Client: The target is thiamine diphosphokinase from Johnsonella ignava.

Target sequence: MGILKKTPESVYLIAGKPSDKAFVKNFLINKKDNELIFAVDSGLEALDSINIVPDIILGDFDSVGKGILKKYIDKKDIRIIRHNPIKDASDTELAVDECIKARIRKIYMLNCLGGRMDHTFANIYLAYKCIKNDVDVYIFDEFNKIYFRKSSFELNRSNLYGKYIAFFSTYRPVSNFYITGFKYPLRTQVLDSWLNPSLTISNELIEPSGYVSFEDGAVMVIESRDKKPDWSNNK

Starting nanobody: QVQLVESGGGLVQSGDSLRLSCTASGRSFSNDFFGWYRQAPGKRRELVADISTKGITIYADSVKGRFTISRDNTKDTVYLQMNSLKPEDTAVYYCNANDAKRKKRYWGKGTQVTVSS

Computed backbone of the complex, before any changes:
Amino acid sequence: MGILKKTPESVYLIAGKPSDKAFVKNFLINKKDNELIFAVDSGLEALDSINIVPDIILGDFDSVGKGILKKYIDKKDIRIIRHNPIKDASDTELAVDECIKARIRKIYMLNCLGGRMDHTFANIYLAYKCIKNDVDVYIFDEFNKIYFRKSSFELNRSNLYGKYIAFFSTYRPVSNFYITGFKYPLRTQVLDSWLNPSLTISNELIEPSGYVSFEDGAVMVIESRDKKPDWSNNK
Amino acid sequence: QVQLVESGGGLVQSGDSLRLSCTASGRSFSNDFFGWYRQAPGKRRELVADISTKGITIYADSVKGRFTISRDNTKDTVYLQMNSLKPEDTAVYYCNANDAKRKKRYWGKGTQVTVSS
């Protein structure tokens, strides 16, 4: 079943990992009217605390305060998806599966990093699952932007999330991996982060544009910064 | 149907020049990244040169300064000018187009380049 009659361009998926309250609010300031906010499990509490109403709420709701859920359960414009607490997939994975079924083109995953590392690791794998289904997915927190690419791509320095950028192989090596425009250029027939895990970390795009070329495989890209933004200036 | 057709290969002497061409058809390729790869017998296929939509180029160390990649978007054609050829350049050369929008890659059938001593 689709999320809307007209498929929106993007979905903002809000999970329950801790973050600065200002982060989610400032990230959503540029949301278009036809884009959706999807609260997953305790992500509802995060949105409630900043007075943002989701379009879709999914989970078994064992960890969410009953009073908070009651604020939304009878609202006509909010879709609530409940599922069996005994299941083969996490609430975040089920929410992503709903987006794939609805033919959503892009997913922003917020509050998906930190805390228990098994959850964090699974959410990173879930972003890769989206790429395999031709869905653009980006994981954000205050310090990090994480995404995957299956083919060569260009980067613009003015659009980067932070000073630093790193490139990792995924479950298998990346063949003929070449980058140019970066402080530390790299040319290797094989990029294998299981063998050389720190090879690409702390790189910087020093030209106005950079080019990442590779023949086969999938590259995980992490754009990062040491300090969270100053939200007091709406930046 | 997307097709990539290489041409310009052949047998040459060490020190000679060759120009490879690859013409793409089936749609517009102005937003594709193009590359030249080569494979010698018993070796892995390796990148020779790559060119982005913005004209940013990458070269393998073994060919830098000798080979030049260029593109003509009005003809959907990519070129590889190969100067000062060495026997080590002997390989089948493959054209590649990388469609970032559809997240697909396309390969030509390859053209043989043989450089004798």

Consultant: None of these binders has been made or tested; all structures and binding effects are predictions.

Client: Numbering sequentially along each chain, does the binder's F33G/S52D mutant bind more tightly than the starting design?

Consultant: No, predicted binding is essentially unchanged. The binder's Phe33 in CDR1 rests against target Ser152, Phe153, Glu154 and Tyr211, while its Ser52 in CDR2 hydrogen-bonds to Glu154. Gly33 has no lasting contact, and Asp52 only grazes target Asn51. The mutant docks differently, so the tie says little about the original site. The starting design remains the incumbent.

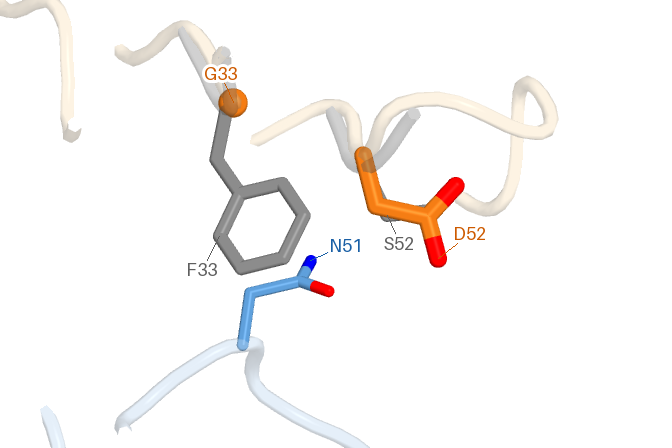
F33G/S52D near target Asn51, with the old binder laid onto the new pose, old side chains gray, new ones orange and target residues blue. Only one of the repeated predictions is pictured each time, with dashes for its possible hydrogen bonds; only those that persist from model to model count as bonds in the text.

Client: Would S52T/I58Y bind better or worse than the incumbent?

Consultant: Worse, by prediction. The binder's Ile58 in CDR2 lies against target Tyr178, Thr180 and Tyr211, and its Ser52 also touches Tyr211. The mutant cannot be placed reliably. Tyrosine may be too bulky at 58, but this pair cannot separate the two changes.

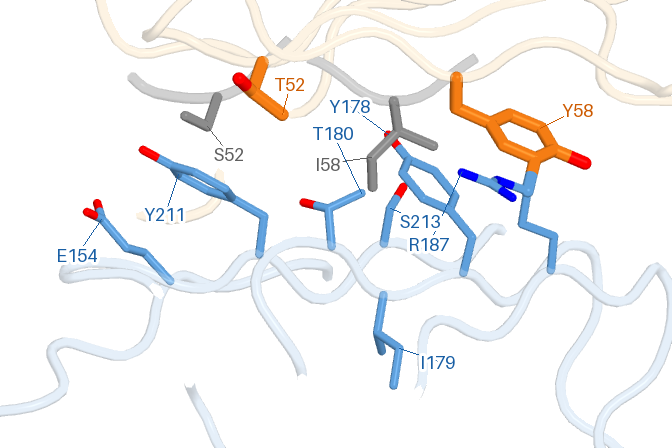
S52T/I58Y with target Glu154, Tyr178, Thr180 and Tyr211.

Client: Is A100Y/R105F a poorer binder than the incumbent?

Consultant: Yes, it is predicted to be poorer. In the binder's CDR3, Ala100 has no stable contact, but Arg105 hydrogen-bonds to the target backbone at Lys150, Phe214 and Glu215. Phenylalanine's ring cannot donate those bonds. That is a plausible cause, though the mutant's placement is uncertain and Tyr100 may contribute.

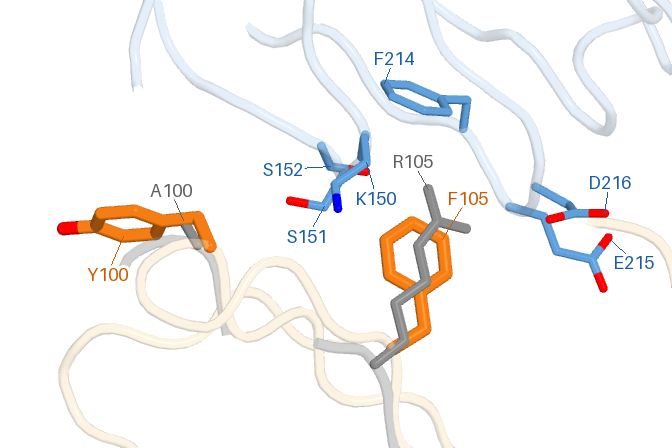
A100Y/R105F laid onto the earlier pose, with target Lys150, Phe214 and Glu215.

Client: Does F33I bind more tightly than the incumbent?

Consultant: No; modelled binding is weaker, and no dependable pose emerges. Isoleucine keeps binder position 33 hydrophobic, but its branched chain probably cannot cover target Ser152, Phe153, Glu154 and Tyr211 as the flat ring does.

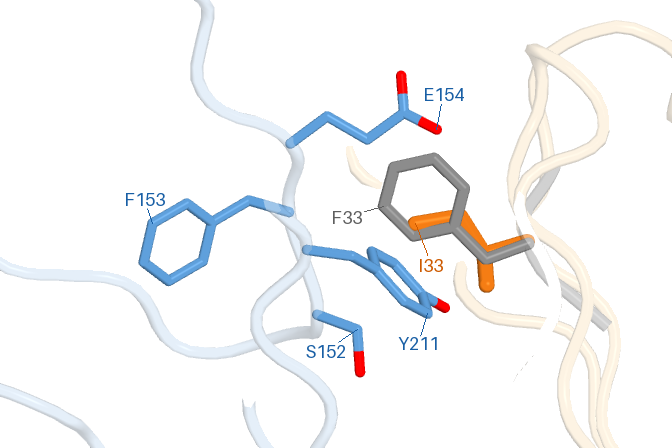
F33I with target Ser152, Phe153, Glu154 and Tyr211.

Client: Would N98D bind better or worse?

Consultant: Worse than the incumbent, as computed. The binder's Asn98 in CDR3 hydrogen-bonds to target Ser151 and Ser152. Aspartate has a similar shape but loses the amide donor and adds negative charge. Either could hurt, and there is no trustworthy pose to tell which.

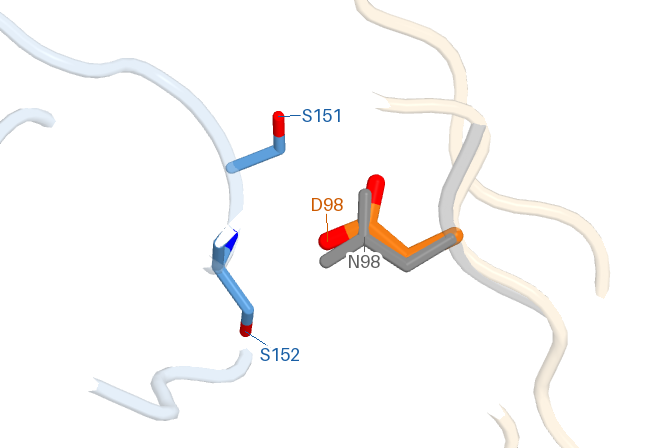
N98D laid onto the earlier pose, with target Ser151 and Ser152.

Client: Is I58F a poorer binder than the incumbent?

Consultant: Yes, the prediction is poorer, with no convincing docking. Both aromatic replacements of binder Ile58 now appear in weaker designs, this one alone. I infer that the space by target Tyr178, Thr180 and Tyr211 suits a compact aliphatic side chain.

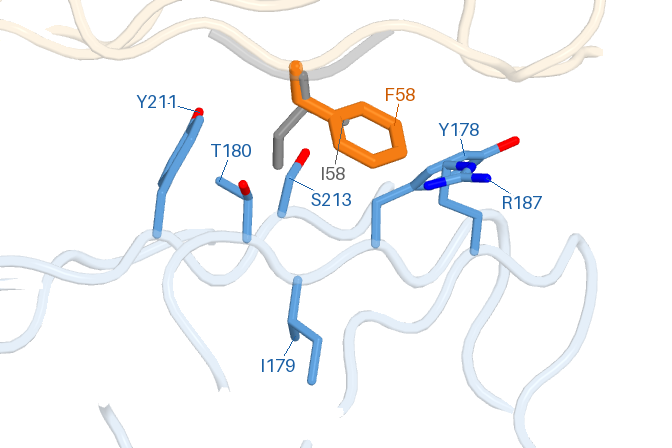
I58F laid onto the earlier pose, with target Tyr178, Thr180 and Tyr211.

Client: Does D32Y/K103Q bind more tightly than the incumbent?

Consultant: Yes, it is predicted to bind more tightly, and it becomes the incumbent. The binder's Lys103 in CDR3 forms a salt bridge with target Asp136. Gln103 hydrogen-bonds to that aspartate instead, lies against target Arg149 and Lys150, and bonds to the Lys150 backbone. A neutral amide probably sits more comfortably beside those positive residues. Binder position 32 has no persistent contact before or after, so Gln103 is the likelier contributor, though it is not isolated.

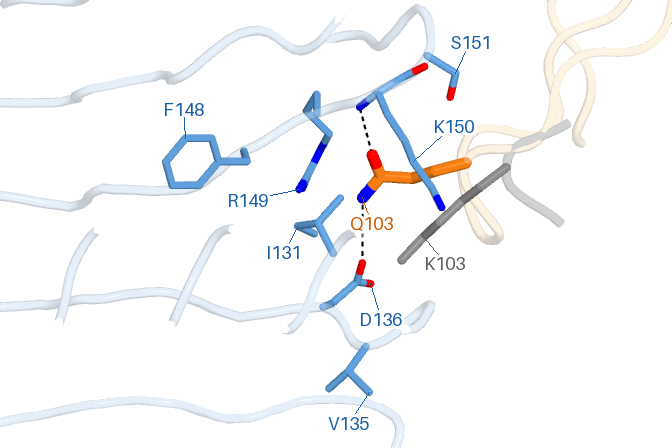
K103Q with target Asp136, Arg149 and Lys150.

Client: Would S52T/K54S bind better or worse than this incumbent?

Consultant: Better, in the prediction, and both CDR2 changes carry forward. The binder's Lys54 hydrogen-bonds to target Asn156 and Ser209, whereas Ser54 bonds to target Glu154. Binder Thr52 still touches target Glu154 and Tyr211, but positions 52 and 53 lose their bonds to Glu154. These contacts do not clearly explain the gain. Since threonine is tolerated at 52, suspicion for the S52T/I58Y result falls further on the tyrosine.

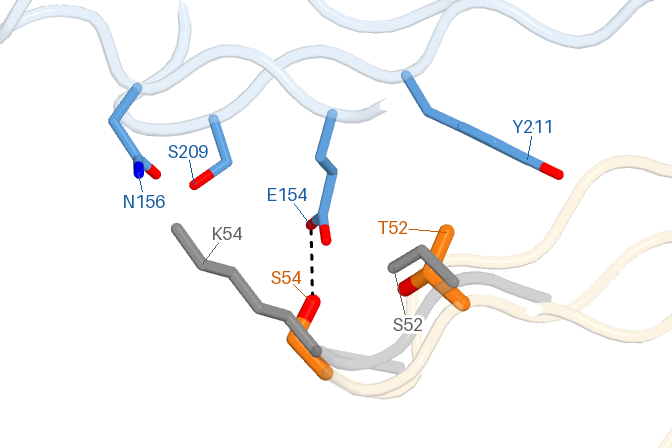
S52T/K54S with target Glu154, Asn156, Ser209 and Tyr211.

Client: Is F33H/T53F a poorer binder than the incumbent?

Consultant: Yes, it is expected to be poorer. The binder's His33 keeps target Glu154 and Tyr211 but loses Ser152 and Phe153, and its Ile56 comes off Tyr211. Binder position 53 only brushes Glu154 with either side chain. The smaller, more polar ring at 33 is the likelier culprit.

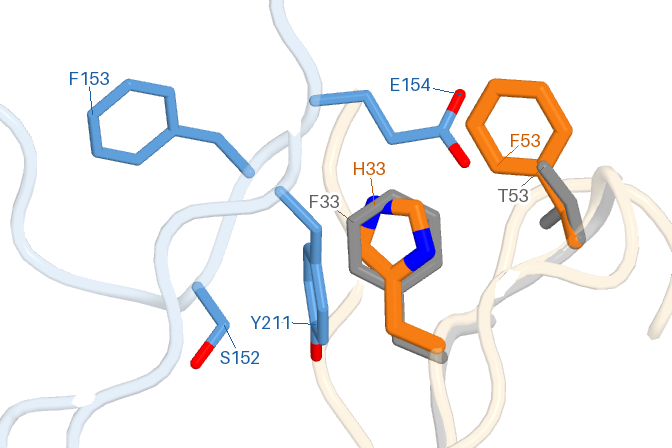
F33H/T53F with target Ser152, Phe153, Glu154 and Tyr211.

Client: Does D50Q/Q103E bind more tightly?

Consultant: No; predicted binding is far weaker than the incumbent's, with no reliable pose. The binder's Asp50 in CDR2 hydrogen-bonds to target Tyr211 and Ser213, a geometry that the longer glutamine may disrupt. Its Glu103 would also put negative charge beside target Asp136. Either change, or both, could be responsible.

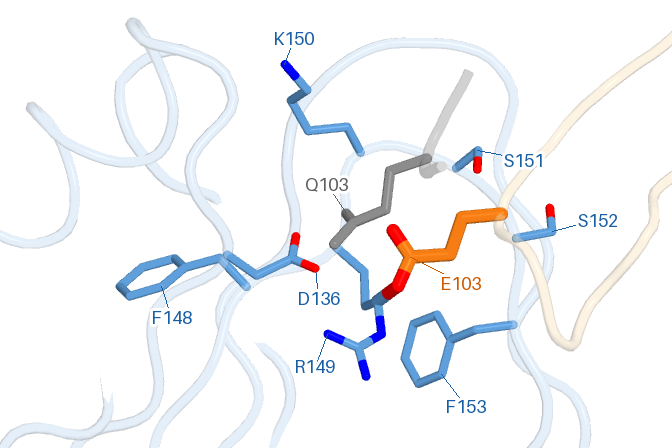
Q103E with target Asp136, Arg149 and Lys150.

Client: Would A100P bind better or worse?

Consultant: Better, as modelled, so it joins the incumbent. Alanine and proline at this CDR3 position both merely skim target Ser151 and Ser152, so direct contact does not explain it. Proline restricts the backbone and may hold the loop in a useful shape. Elsewhere, binder Thr52 gains a hydrogen bond to target Glu154.

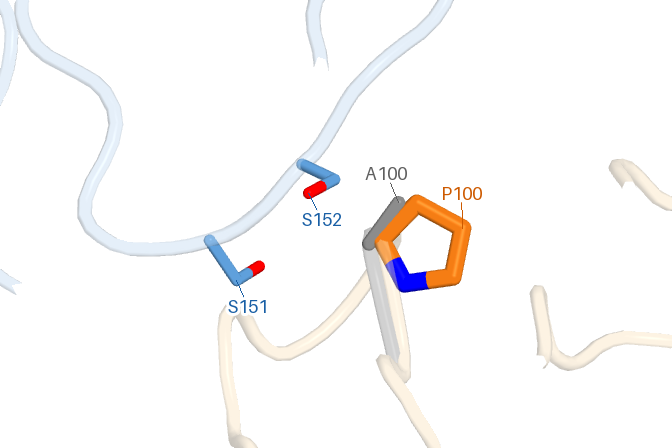
A100P with target Ser151 and Ser152.

Client: Is F33L/K104Y a poorer binder than the incumbent?

Consultant: Yes, far poorer by prediction. The binder's Leu33 retains target Phe153 and Tyr211 but gives up Ser152 and Glu154. In CDR3, Lys104 has a salt bridge to target Asp134, which Tyr104 hardly reaches. Removing a positive charge near target Lys150 apparently does not compensate, and the two losses cannot be weighed separately.

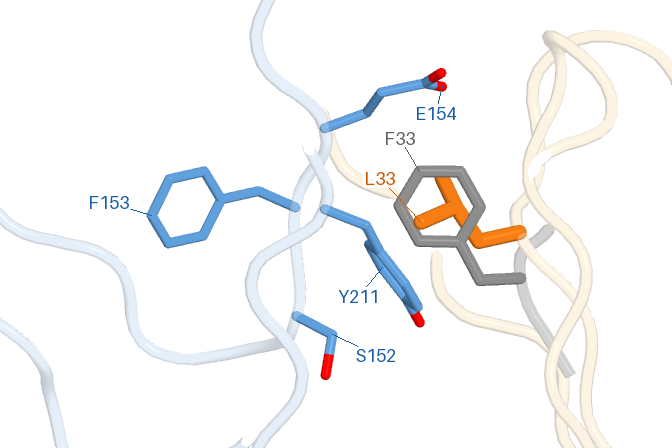
F33L with target Ser152, Phe153, Glu154 and Tyr211.

Client: Does S54V/D99N bind more tightly than the incumbent?

Consultant: No; computed binding is weaker. Valine lacks the hydroxyl through which binder Ser54 bonds to target Glu154, and binder Ile56 also loses target Tyr211. Position 99 in CDR3 scarcely meets target Ser151 either way, so the change at 54 is the more probable cause.

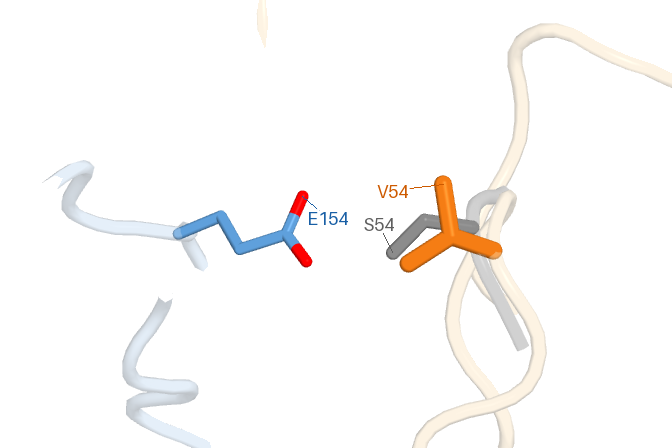
S54V with target Glu154.

Client: Would N31S/I56R bind better or worse?

Consultant: Neither; it is predicted to be about the same, and the incumbent stays. The binder's Ile56 rests on target Ser209 and Tyr211. Arg56 instead bonds to the target backbone at Thr180 and Ser209 and forms a salt bridge with Glu207. However, binder Thr52 and Ser54 lose their bonds to target Glu154, so gains and losses may cancel. Position 31 in CDR1 makes no lasting contact in either design.

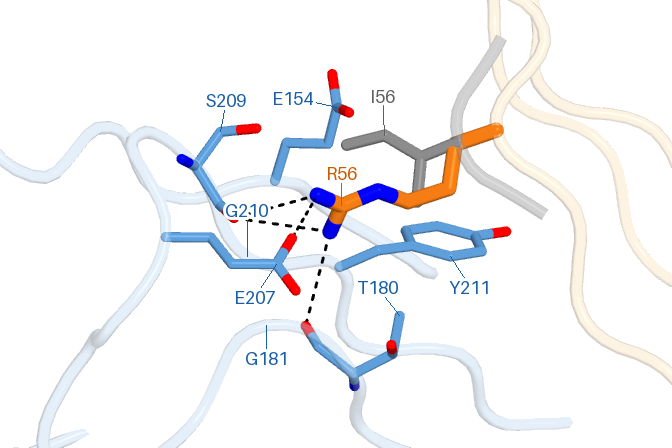
I56R with target Glu154, Thr180, Glu207, Ser209 and Tyr211.

Client: Is I56N/D99Y a poorer binder than the incumbent?

Consultant: Yes, poorer in the model. The binder's Asn56 only grazes target Glu154 and Ser209, giving up isoleucine's packing without arginine's new bonds. That may explain the loss, although binder Tyr99, still marginal at target Ser151, could play a part. Binder Arg102 also comes near the like charge of the target's Arg105.

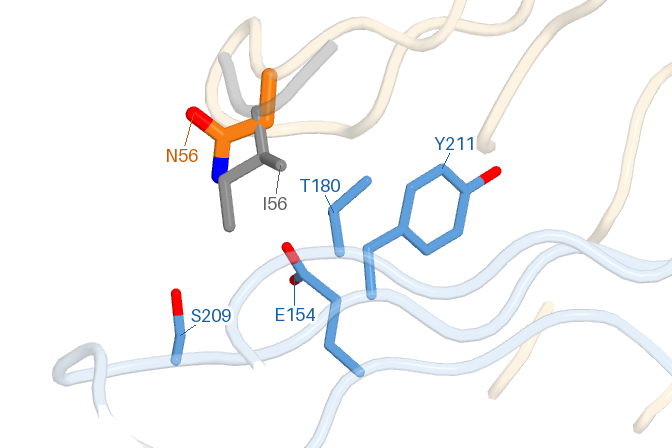
I56N with target Glu154, Thr180, Ser209 and Tyr211.

Client: Does D50L bind more tightly than the incumbent?

Consultant: No; predicted binding is far weaker. Leucine cannot accept the hydrogen bonds that binder Asp50 takes from target Tyr211 and Ser213, and it only brushes the serine. Binder Phe33 and Thr52 also lose target Glu154. New contacts from binder Ser54 to target Tyr211 and binder Pro100 to target Phe153 do not rescue it. This single change suggests that Asp50 anchors the surrounding interface.

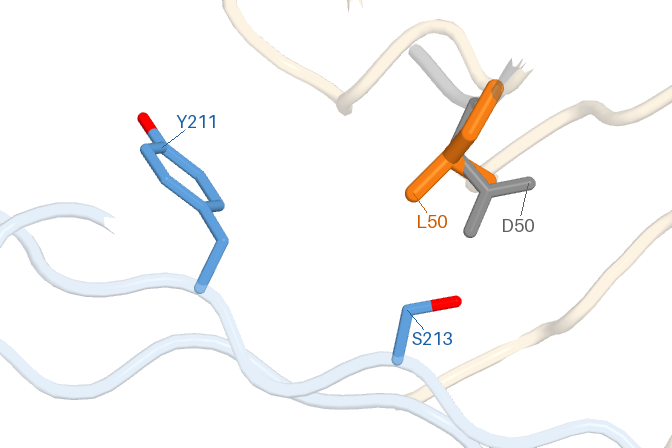
D50L with target Tyr211 and Ser213.

Client: Which design is best overall?

Consultant: The one carrying D32Y/S52T/K54S/A100P/K103Q. It is predicted to bind far better than the start, with moderate confidence in the modelled interface.

Its sequence: QVQLVESGGGLVQSGDSLRLSCTASGRSFSNYFFGWYRQAPGKRRELVADITTSGITIYADSVKGRFTISRDNTKDTVYLQMNSLKPEDTAVYYCNANDPKRQKRYWGKGTQVTVSS

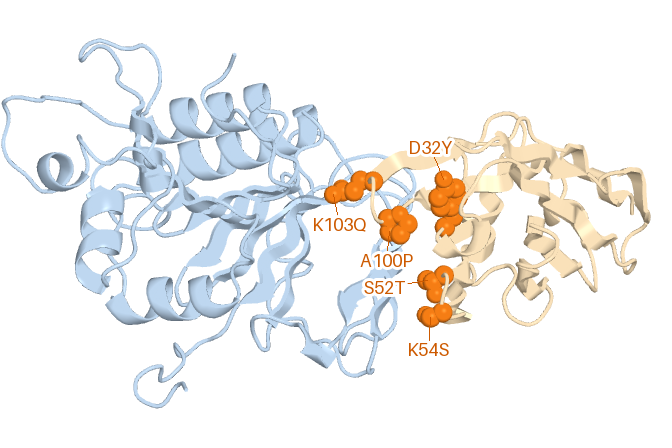
The whole final complex, with the target pale blue, the binder pale orange and side chains that differ from the start as orange spheres.

Client: What does this target want from a binder?

Consultant: The predictions favor close packing and short polar side chains against the target's strands around Glu154 and Tyr211. Single changes give the clearest support to the binder's Asp50 as a hydrogen-bond acceptor, Phe33 as a broad nonpolar ring, Ile58 as a compact hydrophobe, Asn98 as a neutral amide and Pro100 as a possible loop brace.

Paired changes suggest, less firmly, small hydroxyl side chains at binder positions 52 and 54 for target Glu154, glutamine at 103 between target Asp136 and Lys150, lysine at 104 for target Asp134, and arginine at 105 for the target backbone. Binder position 56 appears to accept either isoleucine's packing or arginine's long polar reach.

The predictions disfavor leucine at binder position 50, aromatics at 58, acids at 98 and probably 103, and smaller substitutes for Phe33 in this pose. They also suggest that a new contact is worth little if it costs the existing bonds to target Glu154.